# Tuning a nanobody against a HicA-family toxin

The starting design was a nanobody modelled with one flank against its target, a HicA-family addiction module toxin from Candidatus Taylorbacteria. Every structure and binding outcome here came from computation, and none from experiment.

Target: MRIKLTNFTPDDVLAMFMRLGGFKISQGSKHIKVTHTTSGKATTIPRHSRVDPYILRSIINHFIVKELGYKIDDVYSSLKKQTKSLTR

Starting nanobody: QVQLQESGGGLVQAGGSLRLSCAVSGIGKMTNQQYWYRQAPGKQRELVAIIMKYMQHVYADSAKGRFTISRDNTKNTVYLQMDNLKPEDTAVYYCNADMPRVKYWGQGTQVTVSS

Co-folded model of the target and the binder:
């Protein structure tokens, strides 16, 4: 399954973690911190309007799947955009 | 001037329920996501729930199955219905209108759950 990782917001990524389960999301000094509760391992999400696709791919493939052992299909099922066409 | 006013907190026995409100005023247009956070003494402020614009709302593990976030757009108010409360839910609860930038926070409302 291949999903384009462009145009996701930090909110979309935070919602992904909340849907997956096993994570605590907390307020860091400059970034939002996501901590895997059983292992204590953490990553950060930038506060900007969109998440860089290469950063998002690294979070998914390295942190969530490789390091923490989640299944890739569960991750993609949890990653959804908050998009609706705006008519002018 | 943007203002957020949380209310509805209080002292409740374990197993009880509370409904928190967050009234938002002073924003000419409300385009950002709405959130509930909580902060227990000595702990970092943690995300509890997110209002999703176009799909089902999402919850932290600690809140799933017990808490329900909702919004009344006619009153510009966000709610957090908290059921089956536990002592570990004791915290100051904050609403937020611009996560992750955290521009608009209220003073919070204290929720205390006795055993």
């Amino acid at each position: 399954m291949r999903i384009k990782l462009t145009n996701f917001t930090p909110d979309d990524v935070l919602a992904m973690f909340m849907r997956l389960g096993g994570f605590k999301i907390s307020q860091g000094s400059k970034h939002i911190k996501v901590t895997h509760t059983t292992s204590g391992k953490a990553t950060t999400i930038p506060r900007h309007s969109r998440v860089d696709p290469y950063i998002l791919r690294s979070i998914i493939n390295h942190f969530i799947v490789k390091e923490l052992g989640y299944k890739i299909d569960d991750v993609y099922s949890s990653l959804k955009k908050q998009t609706k066409s705006l008519t002018r | 001037q943007v203002q957020l006013q949380e209310s509805g907190g209080g002292l409740v026995q374990a197993g009880g329920s509370l409904r928190l409100s967050c009234a938002v005023s002073g924003i000419g247009k409300m385009t950002n996501q709405q959130y509930w956070y909580r902060q227990a003494p000595g702990k970092q402020r943690e995300l509890v729930a997110i209002i999703m614009k176009y799909m089902q709302h999402v919850y932290a593990d600690s809140a799933k199955g017990r808490f329900t976030i909702s919004r009344d757009n006619t009153k510009n108010t966000v709610y957090l219905q908290m059921d089956n409360l536990k002592p570990e839910d004791t915290a100051v609860y904050y609403c937020n209108a611009d996560m992750p930038r955290v521009k608009y926070w209220g003073q919070g409302t204290q929720v205390t759950v006795s055993s």

Numbering is sequential along each chain, with no antibody scheme applied. The binder's R45 and L47 made backbone hydrogen bonds to target strand residues Q27 and I25, while its L47, I50, M52 and V58 covered the target helix around A15 and M18. In CDR1, Q33 and Y35 met target D11, and the tip of CDR2 reached the target's K80–K84 stretch.

Each candidate was built on, and compared with, the best design so far, which I call the reference. Swaps always refer to the binder.

## The CDR loops and their footholds

Candidate 1 carried Y35N and P100E, and its affinity was predicted to fall sharply. Y35 had rested against target D11 and hydrogen-bonded to it, whereas P100 had no stable partner. The candidate could not be placed reliably. Asparagine may be too short to do the tyrosine's job, though the glutamate could also have contributed.

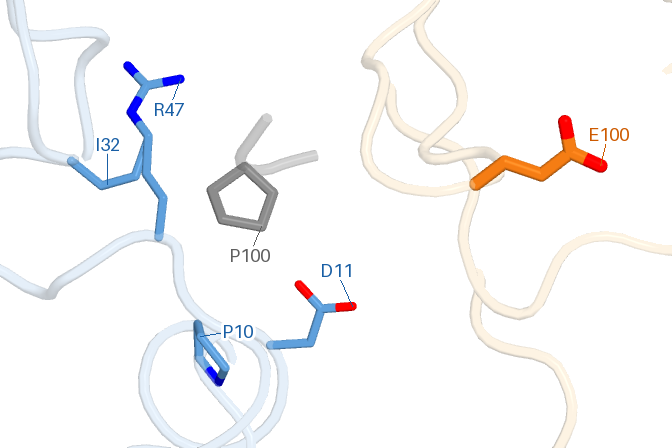
P100E overlaid on the reference pose near target P10, D11, I32 and R47, with the old side chain gray, the new one orange and target residues blue. Dashes in these pictures mark polar contacts in a single prediction; only those that persist from model to model count as bonds in the text.

With K53S and M55G introduced in candidate 2, predicted affinity fell. K53's backbone had hydrogen-bonded to target Q82, which serine only grazed, and glycine gave up M55's contacts with target K80 and Q82. New contacts from binder Q56 to target R19 and binder K103 to target R47 apparently did not compensate, and the latter put two positive charges close together.

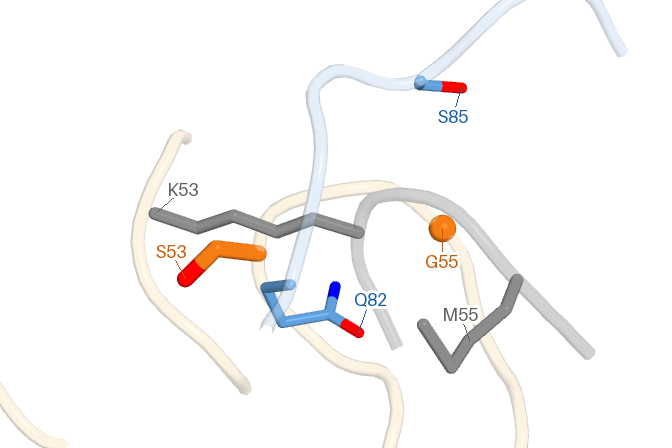
M55G and K53S near target Q82 and S85, with the old binder overlaid on the new pose.

The computed verdict on candidate 3, Y54H with Q56Y, was much weaker binding. Y54 had leaned on target T83 and K84, while Q56 had just brushed target R19. No dependable pose emerged, so I could not tell whether the smaller ring at 54 or the added bulk at 56 mattered more.

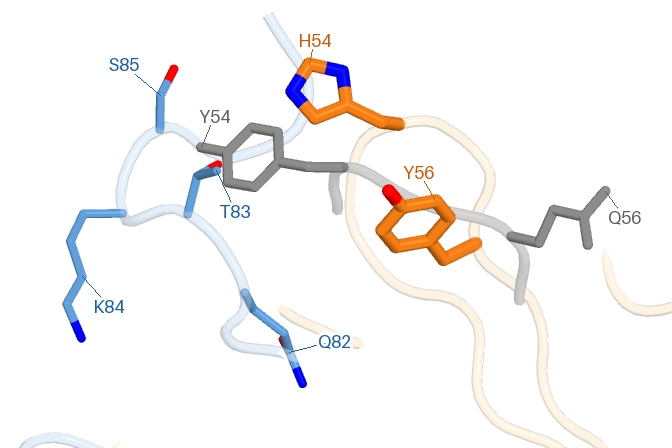
Y54H and Q56Y beside target Q82, T83, K84 and S85.

With Y35S and Y59F in candidate 4, modelled binding weakened greatly, and the placement became uncertain. Y59 had only skimmed target M18, and phenylalanine kept its ring. The likelier cause was serine, which has a hydroxyl but lacks the reach that carried tyrosine's to target D11.

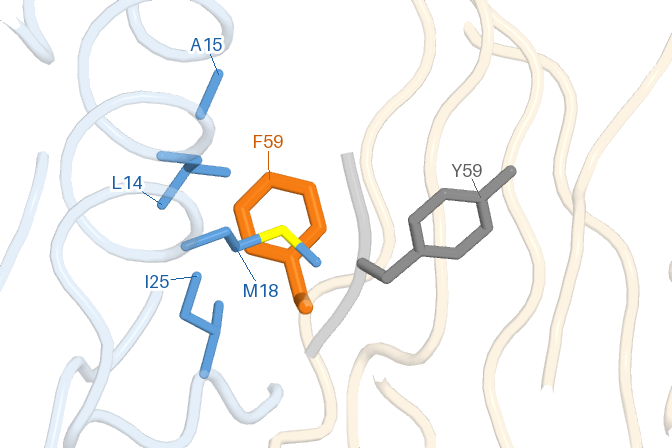
Y59F overlaid on the reference pose near target L14, A15, M18 and I25.

In candidate 5, K53P and Y59N made for a far worse predicted binder, without a well-defined pose. Proline restricts the backbone, so it may have disturbed the main-chain hydrogen bond from position 53 to target Q82. Asparagine also removed the ring next to target M18, and the two effects could not be separated.

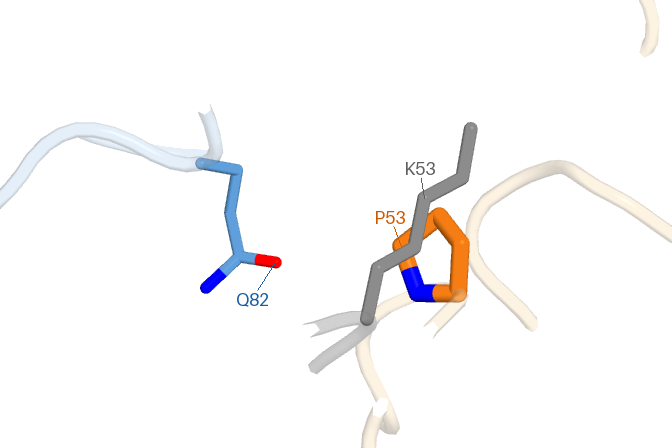
K53P overlaid on the reference pose beside target Q82.

## Facing the target helix

Candidate 6 brought Q33T and D98F, and its affinity was expected to rise. Threonine kept glutamine's contact with target D11 and added a hydrogen bond to target Q82, suggesting that a compact polar side chain suited the spot. Position 98 had no consistent target contact before or after, so any contribution from it was probably indirect. Both swaps entered the reference.

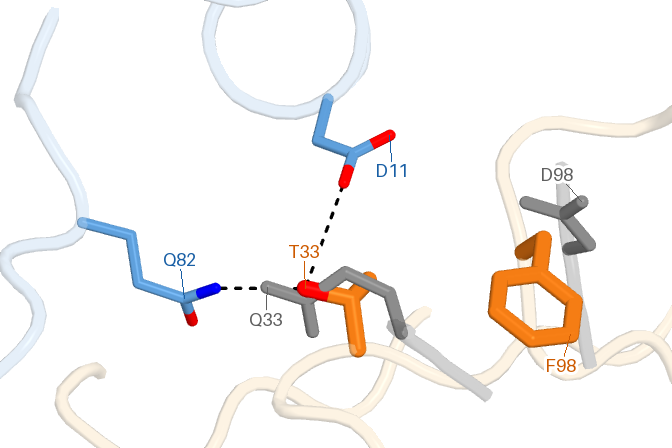
Q33T and D98F with target D11 and Q82.

Once T33N and V58I were introduced in candidate 7, computed affinity dropped steeply. Asparagine hydrogen-bonded to target D11 but lost threonine's close fit there and its bond to target Q82. Isoleucine met the same target residues as valine: A15, M18 and R19. Its extra carbon may have crowded the helix, but the contacts hardly explained so large a drop.

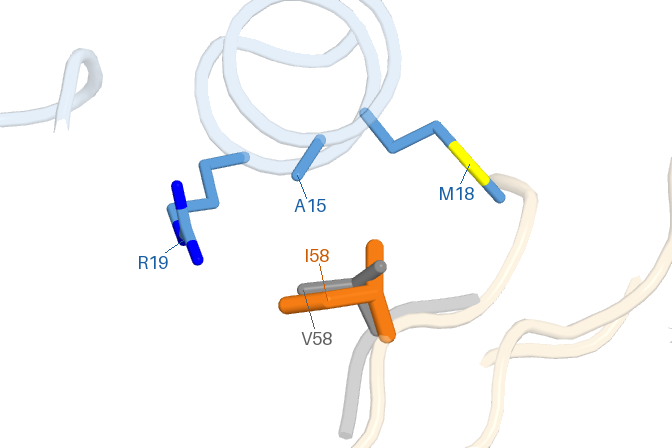
V58I against target A15, M18 and R19.

For candidate 8, Y35S with I50P, the prediction was far poorer binding, and no reliable pose was found. The pair replaced both the tyrosine bonded to target D11 and the isoleucine covering target L14 and M18. Proline also lacks the backbone NH that a beta strand uses, so it may have distorted the binder itself.

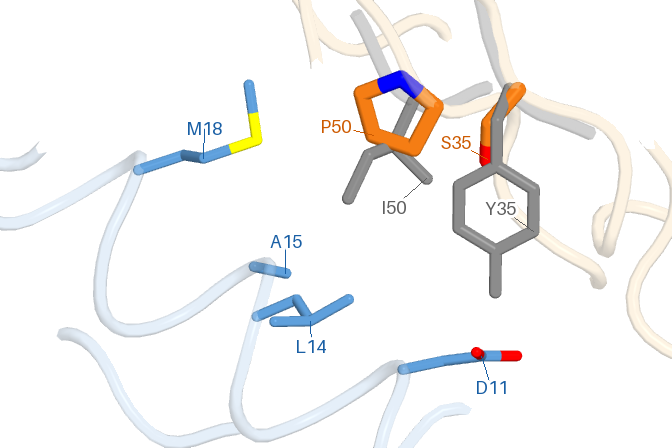
I50P and Y35S overlaid on the reference pose near target D11, L14, A15 and M18.

With T33K and M52N in candidate 9, predicted binding held about steady. Lysine traded threonine's hydrogen bond to target Q82 for a salt bridge with target D11, while touching both. Asparagine dropped M52's contacts with target A15 and Q82, and binder M55 and Q44 lost interactions too. Gains and losses may have cancelled, and the reference was kept.

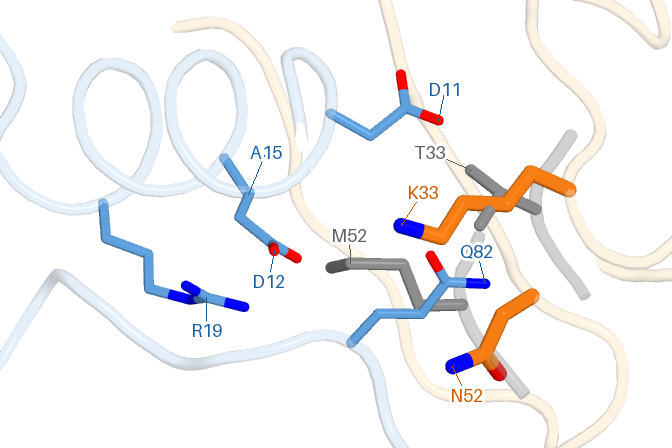
T33K and M52N among target D11, D12, A15, R19 and Q82.

M55W and V58W made candidate 10 a much poorer binder in the model, with no settled position on the target. M55 had lain along target K80, K81 and Q82, and V58 against target A15, M18 and R19. Two large, rigid indoles plausibly needed more room than those sites offered, though either alone might have been responsible.

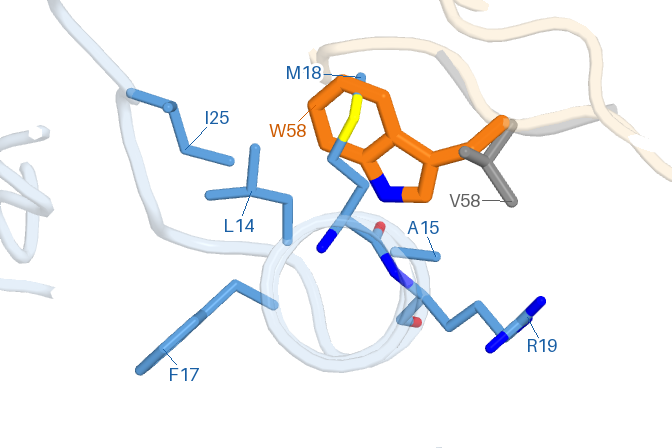
V58W overlaid on the reference pose near target L14, A15, M18, R19 and I25.

## Position 52 and the CDR2 loop

Candidate 11 carried M52L and Y54Q, and its affinity was predicted to rise. Leucine only brushed target D11, A15 and R19, where methionine had sat against A15 and Q82. Glutamine gave up Y54's contacts with target Q82–K84, and binder M55 lost its hold on target K80 and Q82. In exchange, binder Y37 met target Q27 and binder Q56 hydrogen-bonded to target R19. The contacts did not clearly account for the gain, but this became the reference.

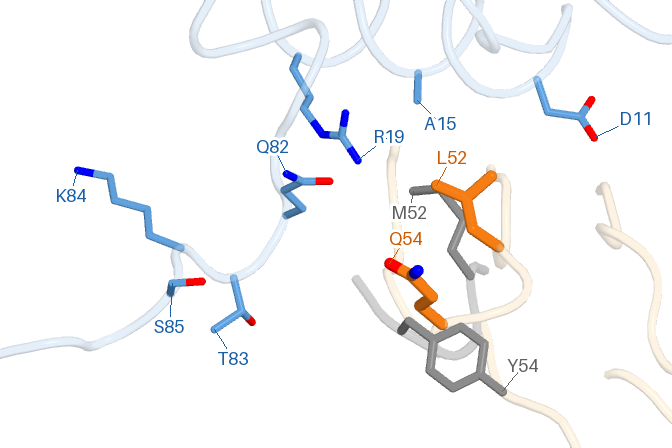
Y54Q and M52L near target D11, A15, R19 and Q82–S85.

With L52I and H57P introduced in candidate 12, modelled affinity rose. Isoleucine settled against target D11 and Q82, and binder M55 regained target K80, although the Y37 and Q56 contacts disappeared. Position 57 had no lasting target contact either way. Isoleucine's branched shape may have fitted better, or proline may have stiffened the loop. Both swaps were carried forward.

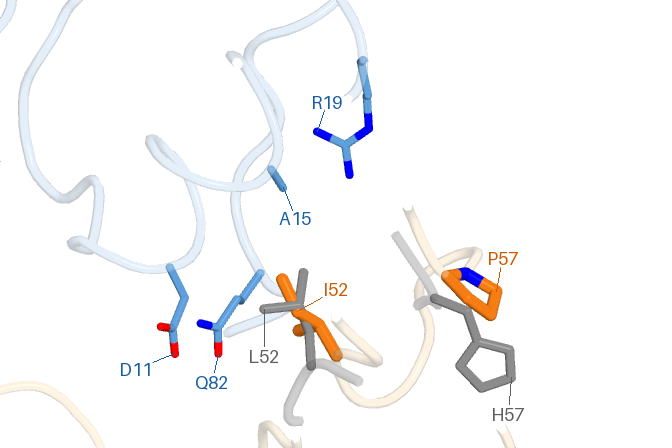
L52I and H57P near target D11, A15, R19 and Q82.

The computed verdict on I52N with R101E, candidate 13, was weaker binding. Asparagine lost target D11 and merely grazed target Q82, and binder M55 slipped off target K80. Position 101 stayed marginal to target R47 despite the charge reversal, which pointed toward the loss of isoleucine's fit as the likelier cause.

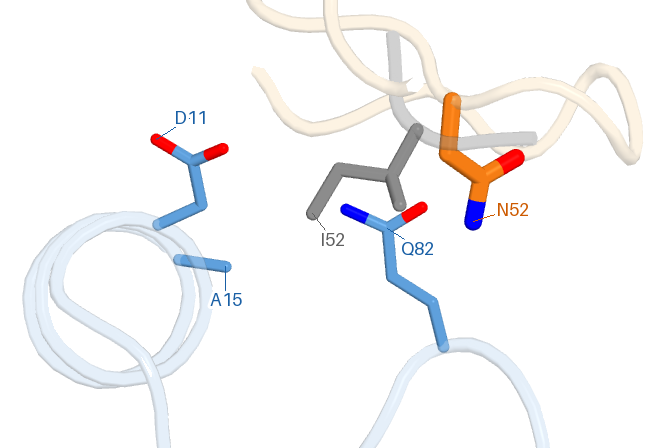
I52N near target D11, A15 and Q82.

With I52G and K103Y in candidate 14, predicted binding weakened. Glycine left nothing at 52 to meet target D11 or Q82, and the binder's M55 again lost target K80. The new tyrosine reached target R47, but binder P100 let go of it, so CDR3 seemed to trade one contact for another while CDR2 lost support.

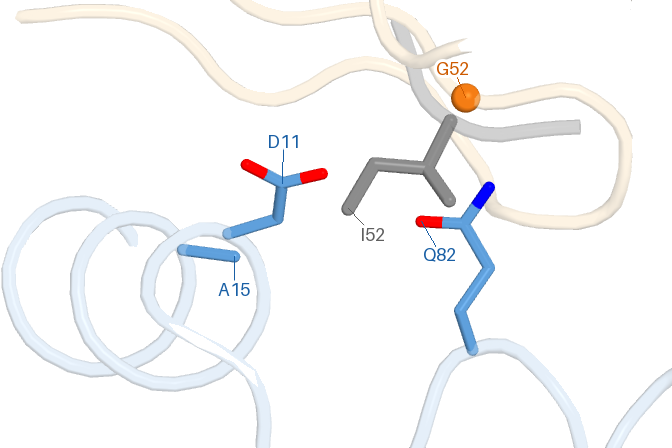
I52G near target D11, A15 and Q82.

## Around target D11 and Q82

In candidate 15, N32L and Y35F made for a worse predicted binder. Phenylalanine kept the ring but had no hydroxyl to bond to target D11, and it only skimmed target D11 and L14. Binder I52 also lost D11, and leucine dropped N32's faint touch on target Q82. This suggested that a ring alone was insufficient at 35.

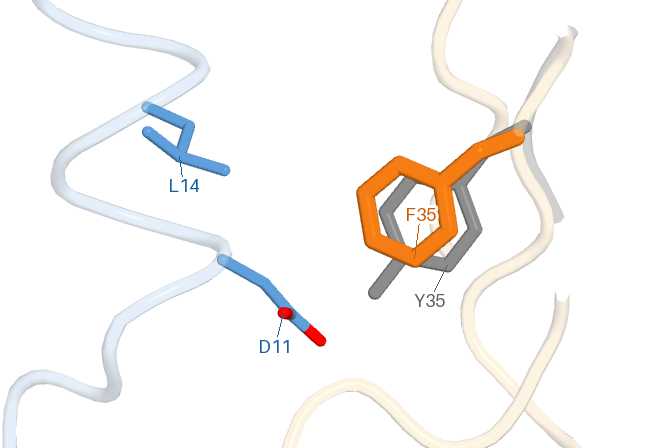
Y35F beside target D11 and L14.

Candidate 16 combined Y35H and R101Y, and its affinity was expected to hold about steady, leaving the reference in place. Histidine kept the hydrogen bond to target D11, though with less surface contact. Position 101 lost its slight touch on target R47, and binder E46 came off target K24. Set beside the asparagine, serine and phenylalanine results, this suggested that position 35 needed a ring able to donate a hydrogen bond.

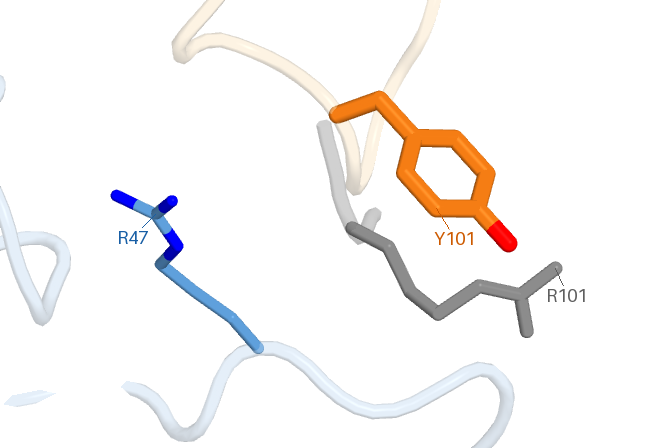
R101Y near target R47.

With T33R and P100H introduced in candidate 17, computed affinity fell. Arginine still touched target D11 and formed a salt bridge with target D12, but threonine's hydrogen bond to D11, present in this reference, was gone. Histidine lost P100's contact with target R47. Binder I50 gained target A15, while binder I52 lost D11 and Q44 lost its bond to target S26. The salt bridge apparently did not cover those losses.

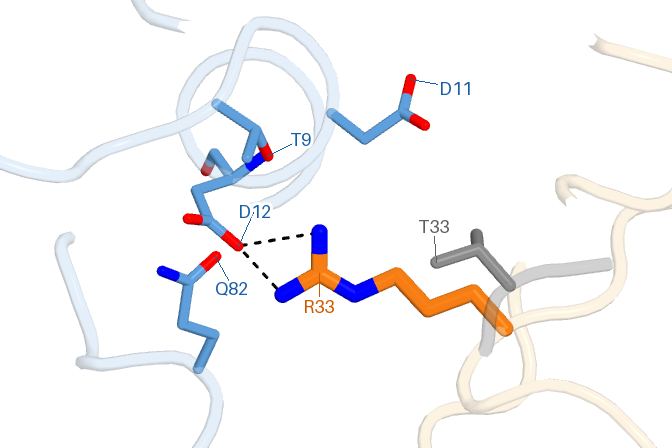
T33R near target T9, D11, D12 and Q82.

For candidate 18, M55G with Y59V, the prediction was much weaker binding. Glycine removed the contacts with target K80 and Q82, while valine grazed target M18 as tyrosine had. The binder's I52, V58 and P100 each lost a contact as well. Both M55G candidates fared poorly, yet candidate 11 had improved without M55's contacts, so glycine's flexibility may have mattered too.

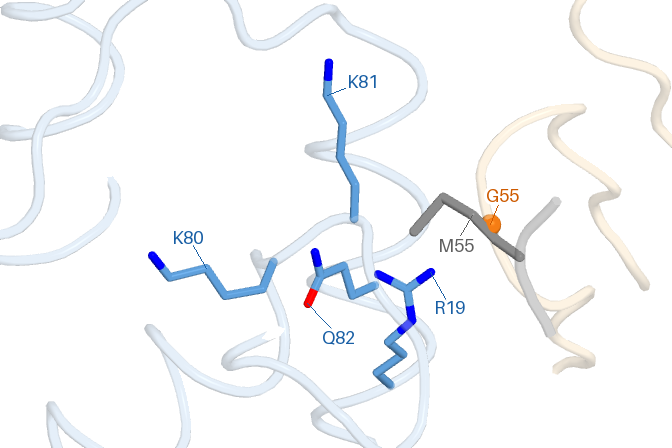
M55G near target R19, K80, K81 and Q82.

## What this target wants

The best design was candidate 12, carrying Q33T, M52I, Y54Q, H57P and D98F relative to the start. It was predicted to bind far better than the starting nanobody, with a confidently modelled interface.

Final nanobody: QVQLQESGGGLVQAGGSLRLSCAVSGIGKMTNTQYWYRQAPGKQRELVAIIIKQMQPVYADSAKGRFTISRDNTKNTVYLQMDNLKPEDTAVYYCNAFMPRVKYWGQGTQVTVSS

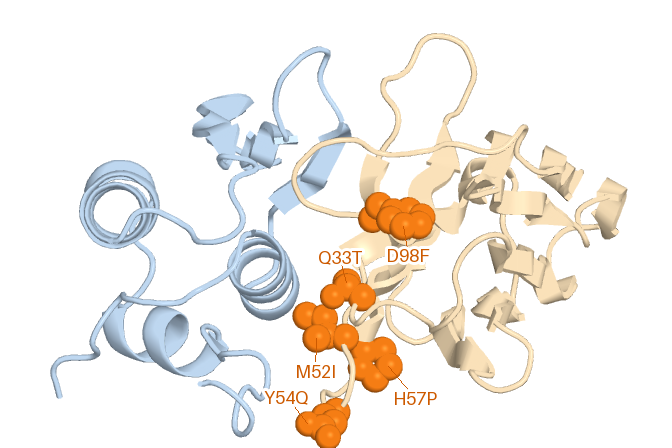
The whole final complex, with the target pale blue, the binder pale orange and side chains that differ from the start as orange spheres.

The predictions favored surrounding target D11 with a compact polar threonine at binder position 33, a hydrogen-bonding ring at 35 (tyrosine, with histidine tolerated) and isoleucine at 52. Modest hydrophobic side chains, binder L47, I50 and V58, covered target M18 and its neighbors, and binder M55 reached target K80 and Q82. The framework's backbone pairing with target I25 and Q27 persisted, as did the hydrogen bonds from binder Q44, D61 and K64, although none of these was tested by a swap.

The predictions disfavored candidates with short or purely nonpolar side chains at 35, glycine at 52 or 55, proline at 50 or 53, or extra bulk at 58, and new salt bridges from 33 brought no net gain. Because every swap came paired with another, these preferences remain inferences about predicted binding.